Q: The target is peptide deformylase from Candidatus Uhrbacteria.

Target sequence: MILPIVTIPAALLRQQTKPLTKQELARKETQQLIDDMLETMPASHGIGLAAPQVNHSVRLTVIATDRKPLVVVNARIMQTSKDMENDEEGCLSIPGVYGTIPRHARIRVTFLDRKGKKITLRAQGLLARVFQHEIDHLDGILFVDRTNKFSTPITEEQRRTFVAHKNHNS

Starting minibinder: MSREERVRRLLEILRPIYEKVQRGEGNEEQREKFLSAVKEFLRENPGATSFEVIEALRELKEELGKSRIDFVDVFLRNMPY

Predicted structure:
Amino acid sequence: MILPIVTIPAALLRQQTKPLTKQELARKETQQLIDDMLETMPASHGIGLAAPQVNHSVRLTVIATDRKPLVVVNARIMQTSKDMENDEEGCLSIPGVYGTIPRHARIRVTFLDRKGKKITLRAQGLLARVFQHEIDHLDGILFVDRTNKFSTPITEEQRRTFVAHKNHNS
Amino acid sequence: MSREERVRRLLEILRPIYEKVQRGEGNEEQREKFLSAVKEFLRENPGATSFEVIEALRELKEELGKSRIDFVDVFLRNMPY
């Protein structure tokens, strides 16, 4: 099922998610949510989607690759490079807004796949950026929190909404 | 429009761009043309998905061989998350 994308100023976007136990991950409802997210992400023309963006406060994201998409459960960044890279980001939950965000150039991340198998991955480039963006969603952080450098004009009302949303719901 | 028909149309739109890059013709111009064509297709075809674009690019690679431009990477870097 294609799920609705939750947009700012929805409160759920600011909640910190709870990790899933392996028992919770194995539940039919959780596996169905994973399938729905795998369908929703490409249908929304996105390359990453976190569960809060589809109104579920669980530590789950899906990430597109040039091959099979990653199902990423309970992601944790274990190590980051000192090197930073500046690049543009957009967010399905903040339509029409783009900004330049510094991210770590390389990360080591651990997570579970959808079967509960532990995976450790070294990511760089775009994949590292998407992981950091999606993990922020799982912590209630939006990319507009990390930059003042927007490549699209933003109104004063939008700026006030971003600030109010961060303060009110965090 | 069916998934198969959307992928077929993507192949039709993208093949000339891919072929020009294969011939070394205006690589930067063709990169920009690619992005514009894909974004327009996705906007105009509500059922289209980012995975269908990746599939079409994969089929072009199998048919025509590797390109100097990594079109999948260019596409992914220009999509939201």

A: Every structure and outcome here is a computed prediction, and no binding measurements are involved.

Q: The first step is L42E/I54R, in the binder's second and third helices. What happens?

A: Predicted binding is greatly reduced. In the starting design, our reference, binder Leu42 rests against target His45, while Ile54 just grazes target Thr65 and Asp66. Both swaps replace a hydrophobic side chain with a charged one, but the variant has no reliable placement on the target, so its new contacts are unknown.

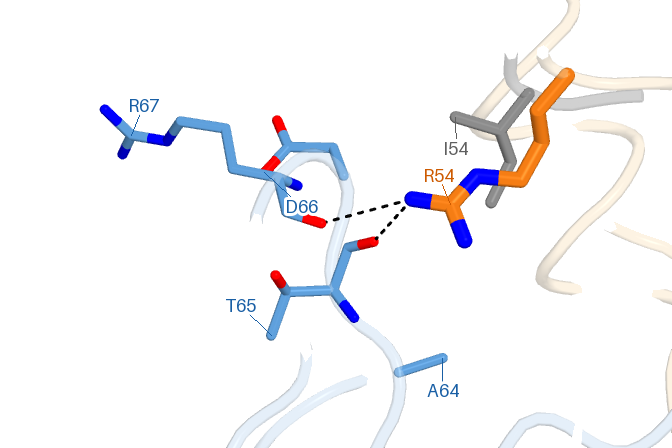
I54R beside target Ala64, Thr65, Asp66 and Arg67, with the old side chain gray, the new one orange and target residues blue. Throughout, dashed lines are the polar contacts of just the one model drawn; the discussion ignores those that don't recur across predictions.

Q: What about L76A/R77M, in the fourth helix?

A: It underperforms badly in silico, again without a dependable pose. In the reference, binder Leu76 touches target Ile47, and Arg77 forms a salt bridge with target Asp87 while lying against Leu126. Alanine has less reach and methionine has no charge, so either loss could matter.

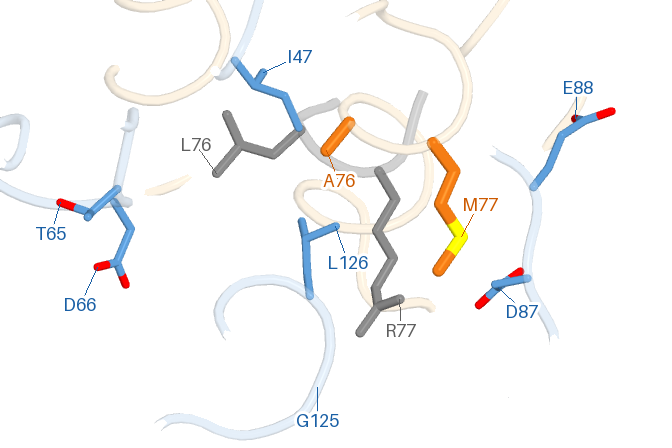
L76A/R77M near target Ile47, Asp87 and Leu126.

Q: And I54L/R77L?

A: This pair is predicted to be severely damaging. No trustworthy complex emerges, so the cause is uncertain. Leucine at binder position 77 cannot form the salt bridge to target Asp87, though the altered branching at 54 may also contribute.

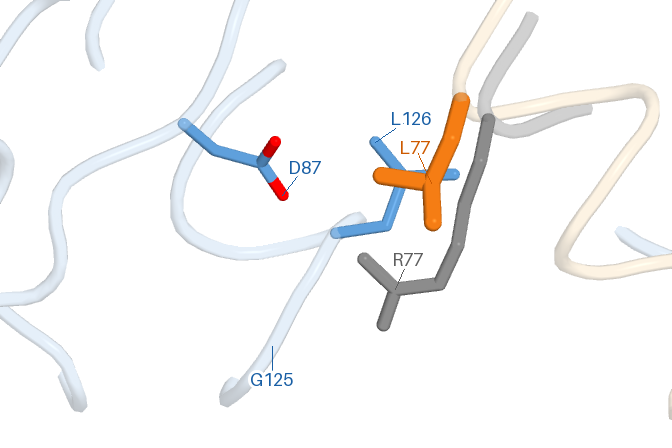
R77L with target Asp87, Gly125 and Leu126.

Q: How does L76A/R77A fare?

A: Predicted binding falls steeply. Binder Ala76 still touches target Ile47 and adds Leu126, but Ala77 only brushes Leu126 and has no link to Asp87. Elsewhere, binder Tyr81 loses its backbone hydrogen bond to target Gln53, and binder Arg58 comes near the like charge of target Arg67. The missing salt bridge is a plausible cause, though not an isolated one.

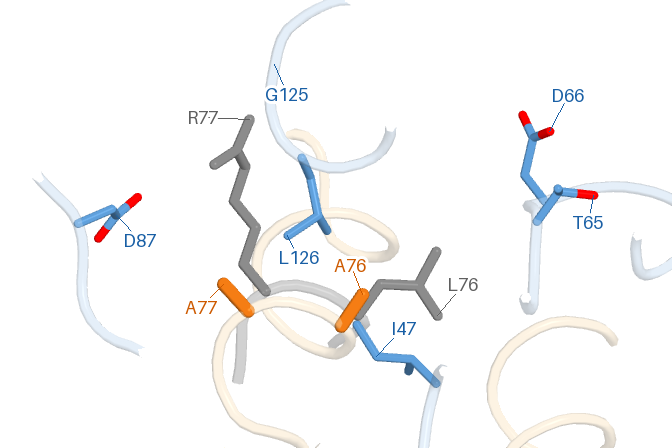
L76A/R77A among target Ile47, Asp87 and Leu126.

Q: What does L42A/I54R do?

A: It falls far below the reference in silico and cannot be placed with confidence. Alanine offers target His45 less surface than binder Leu42 does. Arg54 is shared with the first step, which casts suspicion on it, but both steps also remove Leu42.

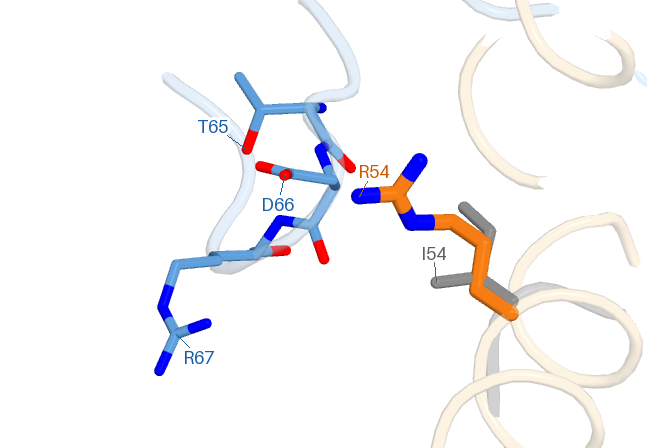
I54R near target Thr65, Asp66 and Arg67, with the variant laid onto the earlier design's pose.

Q: Next is A48Q/Y81M, in a loop and at the binder's C-terminus.

A: Predicted binding is reduced. The backbone of binder Ala48 hydrogen-bonds to target His45, whereas Gln48 hardly meets it. Binder Tyr81 nestles among target Ile47, Gly48, Glu89, Arg129, Val130 and His133, and its backbone bonds to Gln53, Gly90 and His133. Met81 keeps most of that packing and gains a backbone bond to target Leu92, but loses the Gly48 contact and the bonds to Gln53 and His133. A flexible hydrophobic chain may be only a partial substitute for the ring.

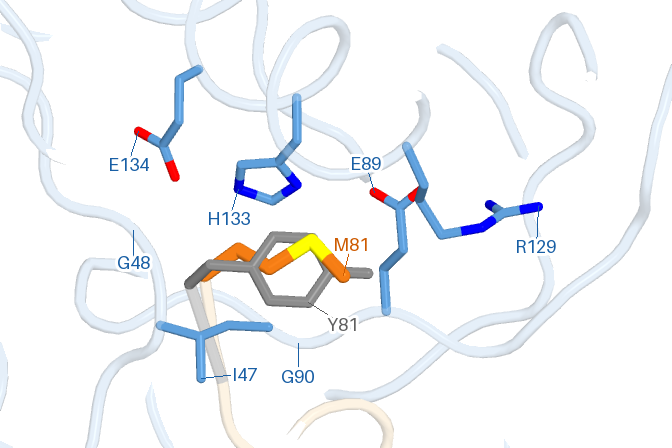
Y81M amid target Ile47, Gly48, Glu89, Gly90, Arg129 and His133.

Q: What comes of S50T/F51Q, in the third helix?

A: Predicted binding is improved, and this becomes the reference. Binder Thr50 keeps serine's backbone hydrogen bond with target Pro42 and adds contact with His45, plausibly through its extra methyl group. Binder Gln51 gives up phenylalanine's packing against target Met41, Pro42 and Pro69, merely skimming Pro42 and Arg67. Binder Arg58 also ends up near target Arg67. The aromatic patch appears dispensable, but neither swap can take sole credit.

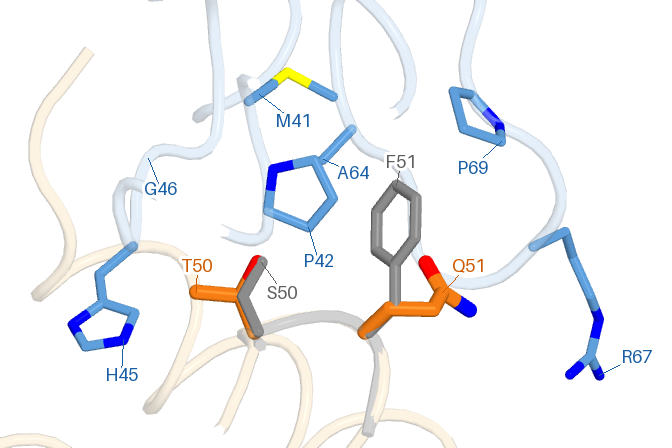
S50T/F51Q with target Met41, Pro42, His45, Arg67 and Pro69.

Q: From there, what about R58Y/P80Q, in the third helix and the tail?

A: The variant underperforms in silico. Binder Arg58 bonds to the backbone of target Asp66, and Tyr58 still bonds to that residue without bringing a positive charge near Arg67. Binder Pro80 has a backbone bond with target Ile47 and lies against His45, Gly90, Cys91 and Leu92. Gln80 trades His45 for Tyr98 and adds a bond to the Cys91 backbone. However, binder Ile54, Leu76 and Tyr81 lose contact with target Asp66, Ile47 and Gly48, respectively. Local gains may come at the expense of the wider fit.

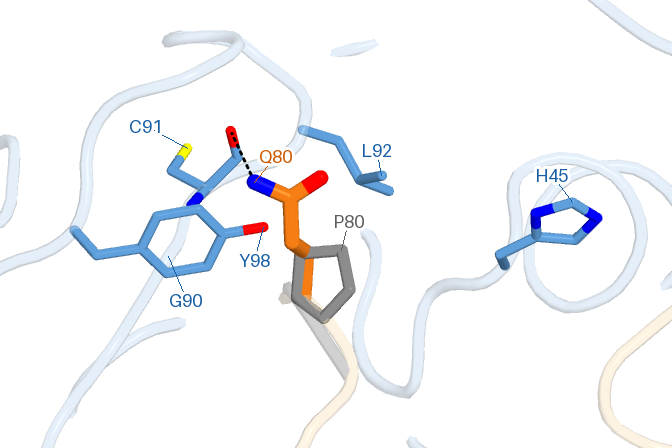
P80Q beside target His45, Gly90, Cys91, Leu92 and Tyr98.

Q: And I54K/P80S?

A: The pair is predicted to be highly damaging, and its position on the target is unresolved. Binder Ile54 sits against target Asp66 in the reference, and lysine replaces it with a long, charged chain. Serine lacks the ring that stiffens the tail at Pro80. Either change could unsettle the interface.

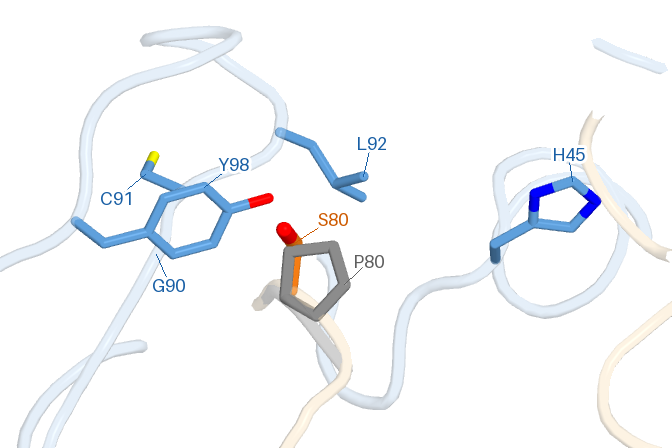
P80S near target His45, Gly90, Cys91 and Leu92.

Q: How does R77K/P80Y compare?

A: Predicted binding drops sharply. Binder Lys77 keeps the charge and the contact with target Leu126, yet makes no salt bridge to Asp87, suggesting that arginine's reach or geometry matters. Binder Tyr80 adds hydrogen bonds with target Tyr98 and the His45 backbone. Binder Tyr81 gains target Glu88 and Leu126 but loses Gly48. The added contacts apparently do not compensate.

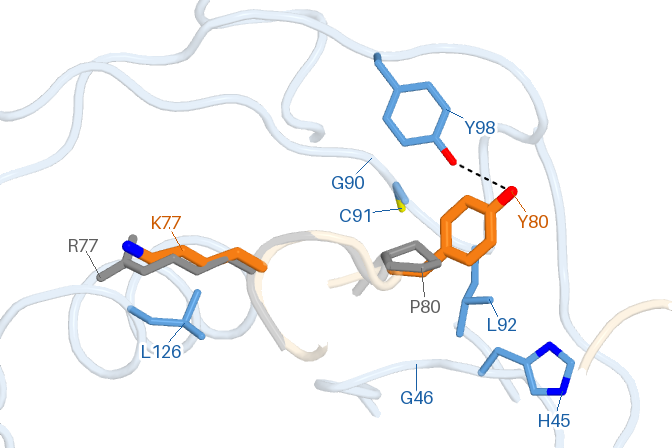
R77K/P80Y with target His45, Cys91, Leu92, Tyr98 and Leu126.

Q: What happens with L42F/L76M?

A: It outperforms the reference in silico and replaces it. Binder Phe42 meets target His45, just as leucine does. Binder Met76 keeps leucine's contact with target Ile47 and extends to Ala64, Thr65 and Leu126. A longer, pliable hydrophobic chain seems to suit that hollow, although the swaps are not tested apart.

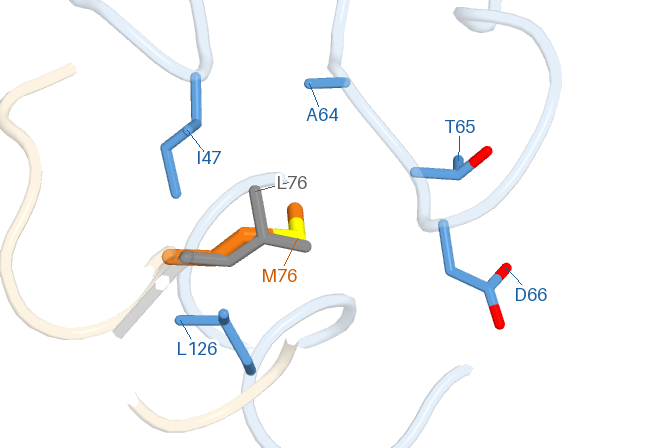
L76M among target Ile47, Ala64, Thr65 and Leu126.

Q: Then V72H/M76H, both in the fourth helix?

A: Predicted binding is much reduced. Binder His72 touches target Asp66 as valine does, and His76 retains target Ile47, Thr65 and Leu126, losing only Ala64. That small difference hardly explains so large a drop. Polar, rigid rings may be costly to bury here.

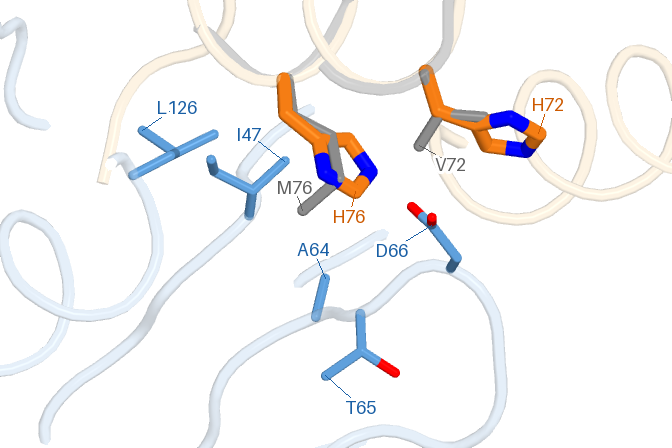
V72H/M76H near target Ile47, Ala64, Thr65, Asp66 and Leu126.

Q: What is the result of R77L/P80L?

A: It underperforms by a wide margin in silico. Binder Leu77 stays against target Leu126 but forfeits the Asp87 salt bridge. Binder Leu80 preserves proline's contacts and adds target Tyr98, while binder Tyr81 again loses target Gly48. Hydrophobic contact seems unable to replace the charge pair, the tail's rigidity, or both.

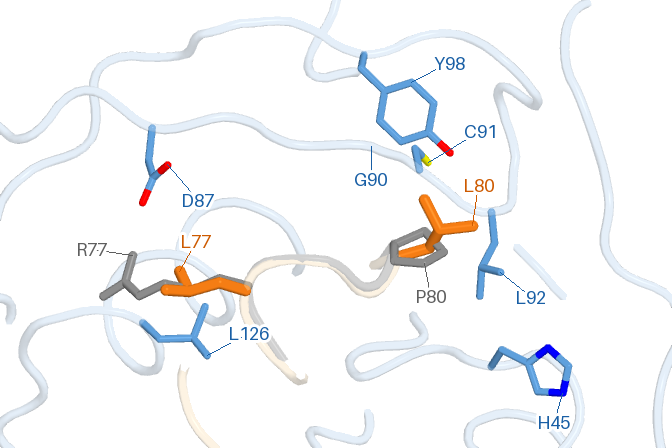
R77L/P80L with target Asp87, Cys91, Leu92, Tyr98 and Leu126.

Q: And F42L/R58N?

A: This is predicted to be advantageous and is carried forward as the reference. Binder position 42 returns to leucine, still against target His45. Binder Arg58 makes only glancing contact with target Asp66 and Arg67 in the outgoing reference, whereas Asn58 hydrogen-bonds to the Asp66 backbone. A short, neutral amide plausibly suits this spot because it bonds without repelling Arg67, though the restored leucine may contribute too.

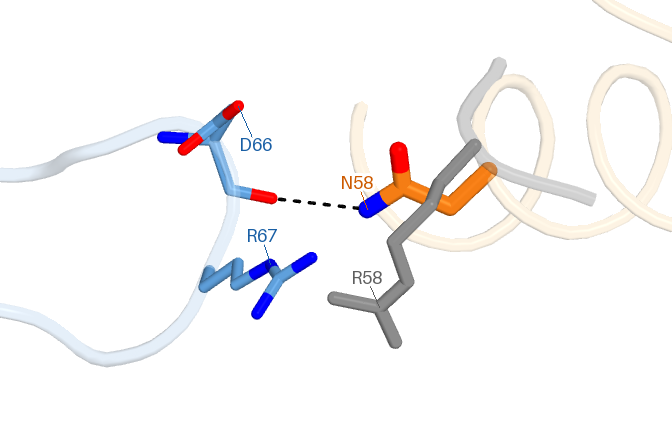
R58N beside target Asp66 and Arg67.

Q: How about P46L/T50W, in the loop and the third helix that follows it?

A: Predicted binding is heavily reduced. Binder Pro46 lightly touches target His45, while Leu46 has no consistent partner. Binder Trp50 contacts target Pro42, His45 and Ala64 and still bonds to the Gly46 backbone, but lacks threonine's backbone bond with Pro42. Binder Ala48, Thr49 and Ile54 also lose their links to target His45, Ala43 and Asp66, respectively. The bulky ring may pry this segment away, or the loop may need its proline.

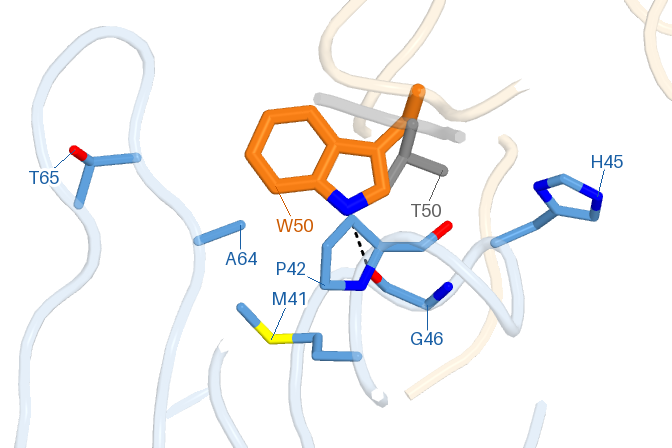
T50W among target Pro42, His45, Gly46 and Ala64.

Q: What does P80I/Y81R do to the tail?

A: It is predicted to be very damaging. Binder Ile80 keeps most of proline's contacts but loses target Gly90. Binder Arg81 retains only target Glu89 and His133 from tyrosine's packing, loses the bonds to Gln53 and Gly90, and puts a positive charge near Arg129. Binder Thr50 also loses its bond to target Gly46. Poorer filling and repulsion are likely contributors.

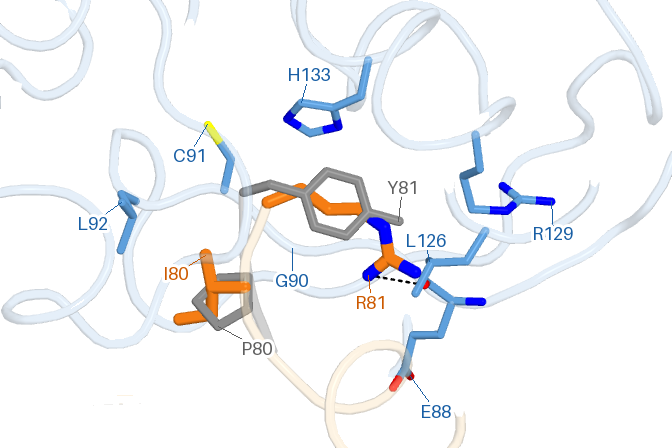
P80I/Y81R with target Gly90, Cys91, Leu92, Arg129 and His133.

Q: Which design is best overall?

A: The reference reached with F42L/R58N, which differs from the start by S50T/F51Q/R58N/L76M. Its predicted binding is greatly improved over the start, and its modelled interface is confident.

Final sequence: MSREERVRRLLEILRPIYEKVQRGEGNEEQREKFLSAVKEFLRENPGATTQEVIEALNELKEELGKSRIDFVDVFMRNMPY

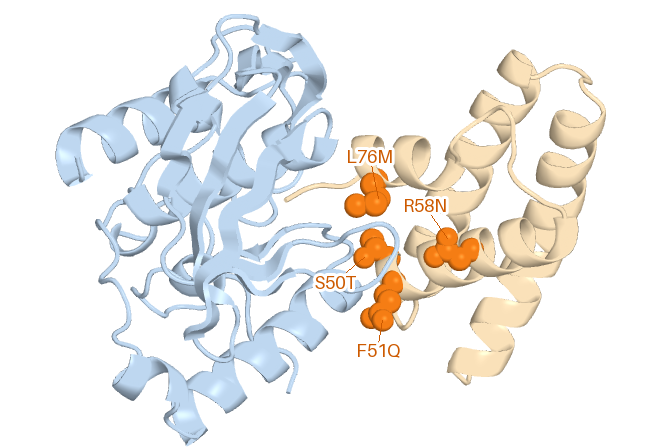
The whole final complex, with the target pale blue, the binder pale orange and side chains that differ from the start as orange spheres.

Q: So what does this target want from a binder?

A: The predictions favor a tail ending in Pro80 and Tyr81, with proline against target Gly90, Cys91 and Leu92, and tyrosine filling the pocket lined by Ile47, Glu89, Arg129, Val130 and His133. In the binder's fourth helix, they favor Arg77 to reach target Asp87, and a flexible hydrophobe such as Met76 between target Ile47, Ala64 and Leu126.

Around target Pro42 and His45, the preferred binder has a hydrophobic residue at 42, backbone bonds from compact Ala48 and Thr50, and no need for a ring at 51. Along target Asp66, it keeps Ile54 and Val72 and carries a neutral hydrogen-bonding residue, Asn58.

The predictions argue against replacing binder Ile54, Arg77 or Pro80, and against great bulk at 50, histidines at 72 and 76, or a positive side chain at 81 near target Arg129. Because all swaps come in pairs, these preferences are inferences, and extra contacts alone are no guarantee of better predicted binding.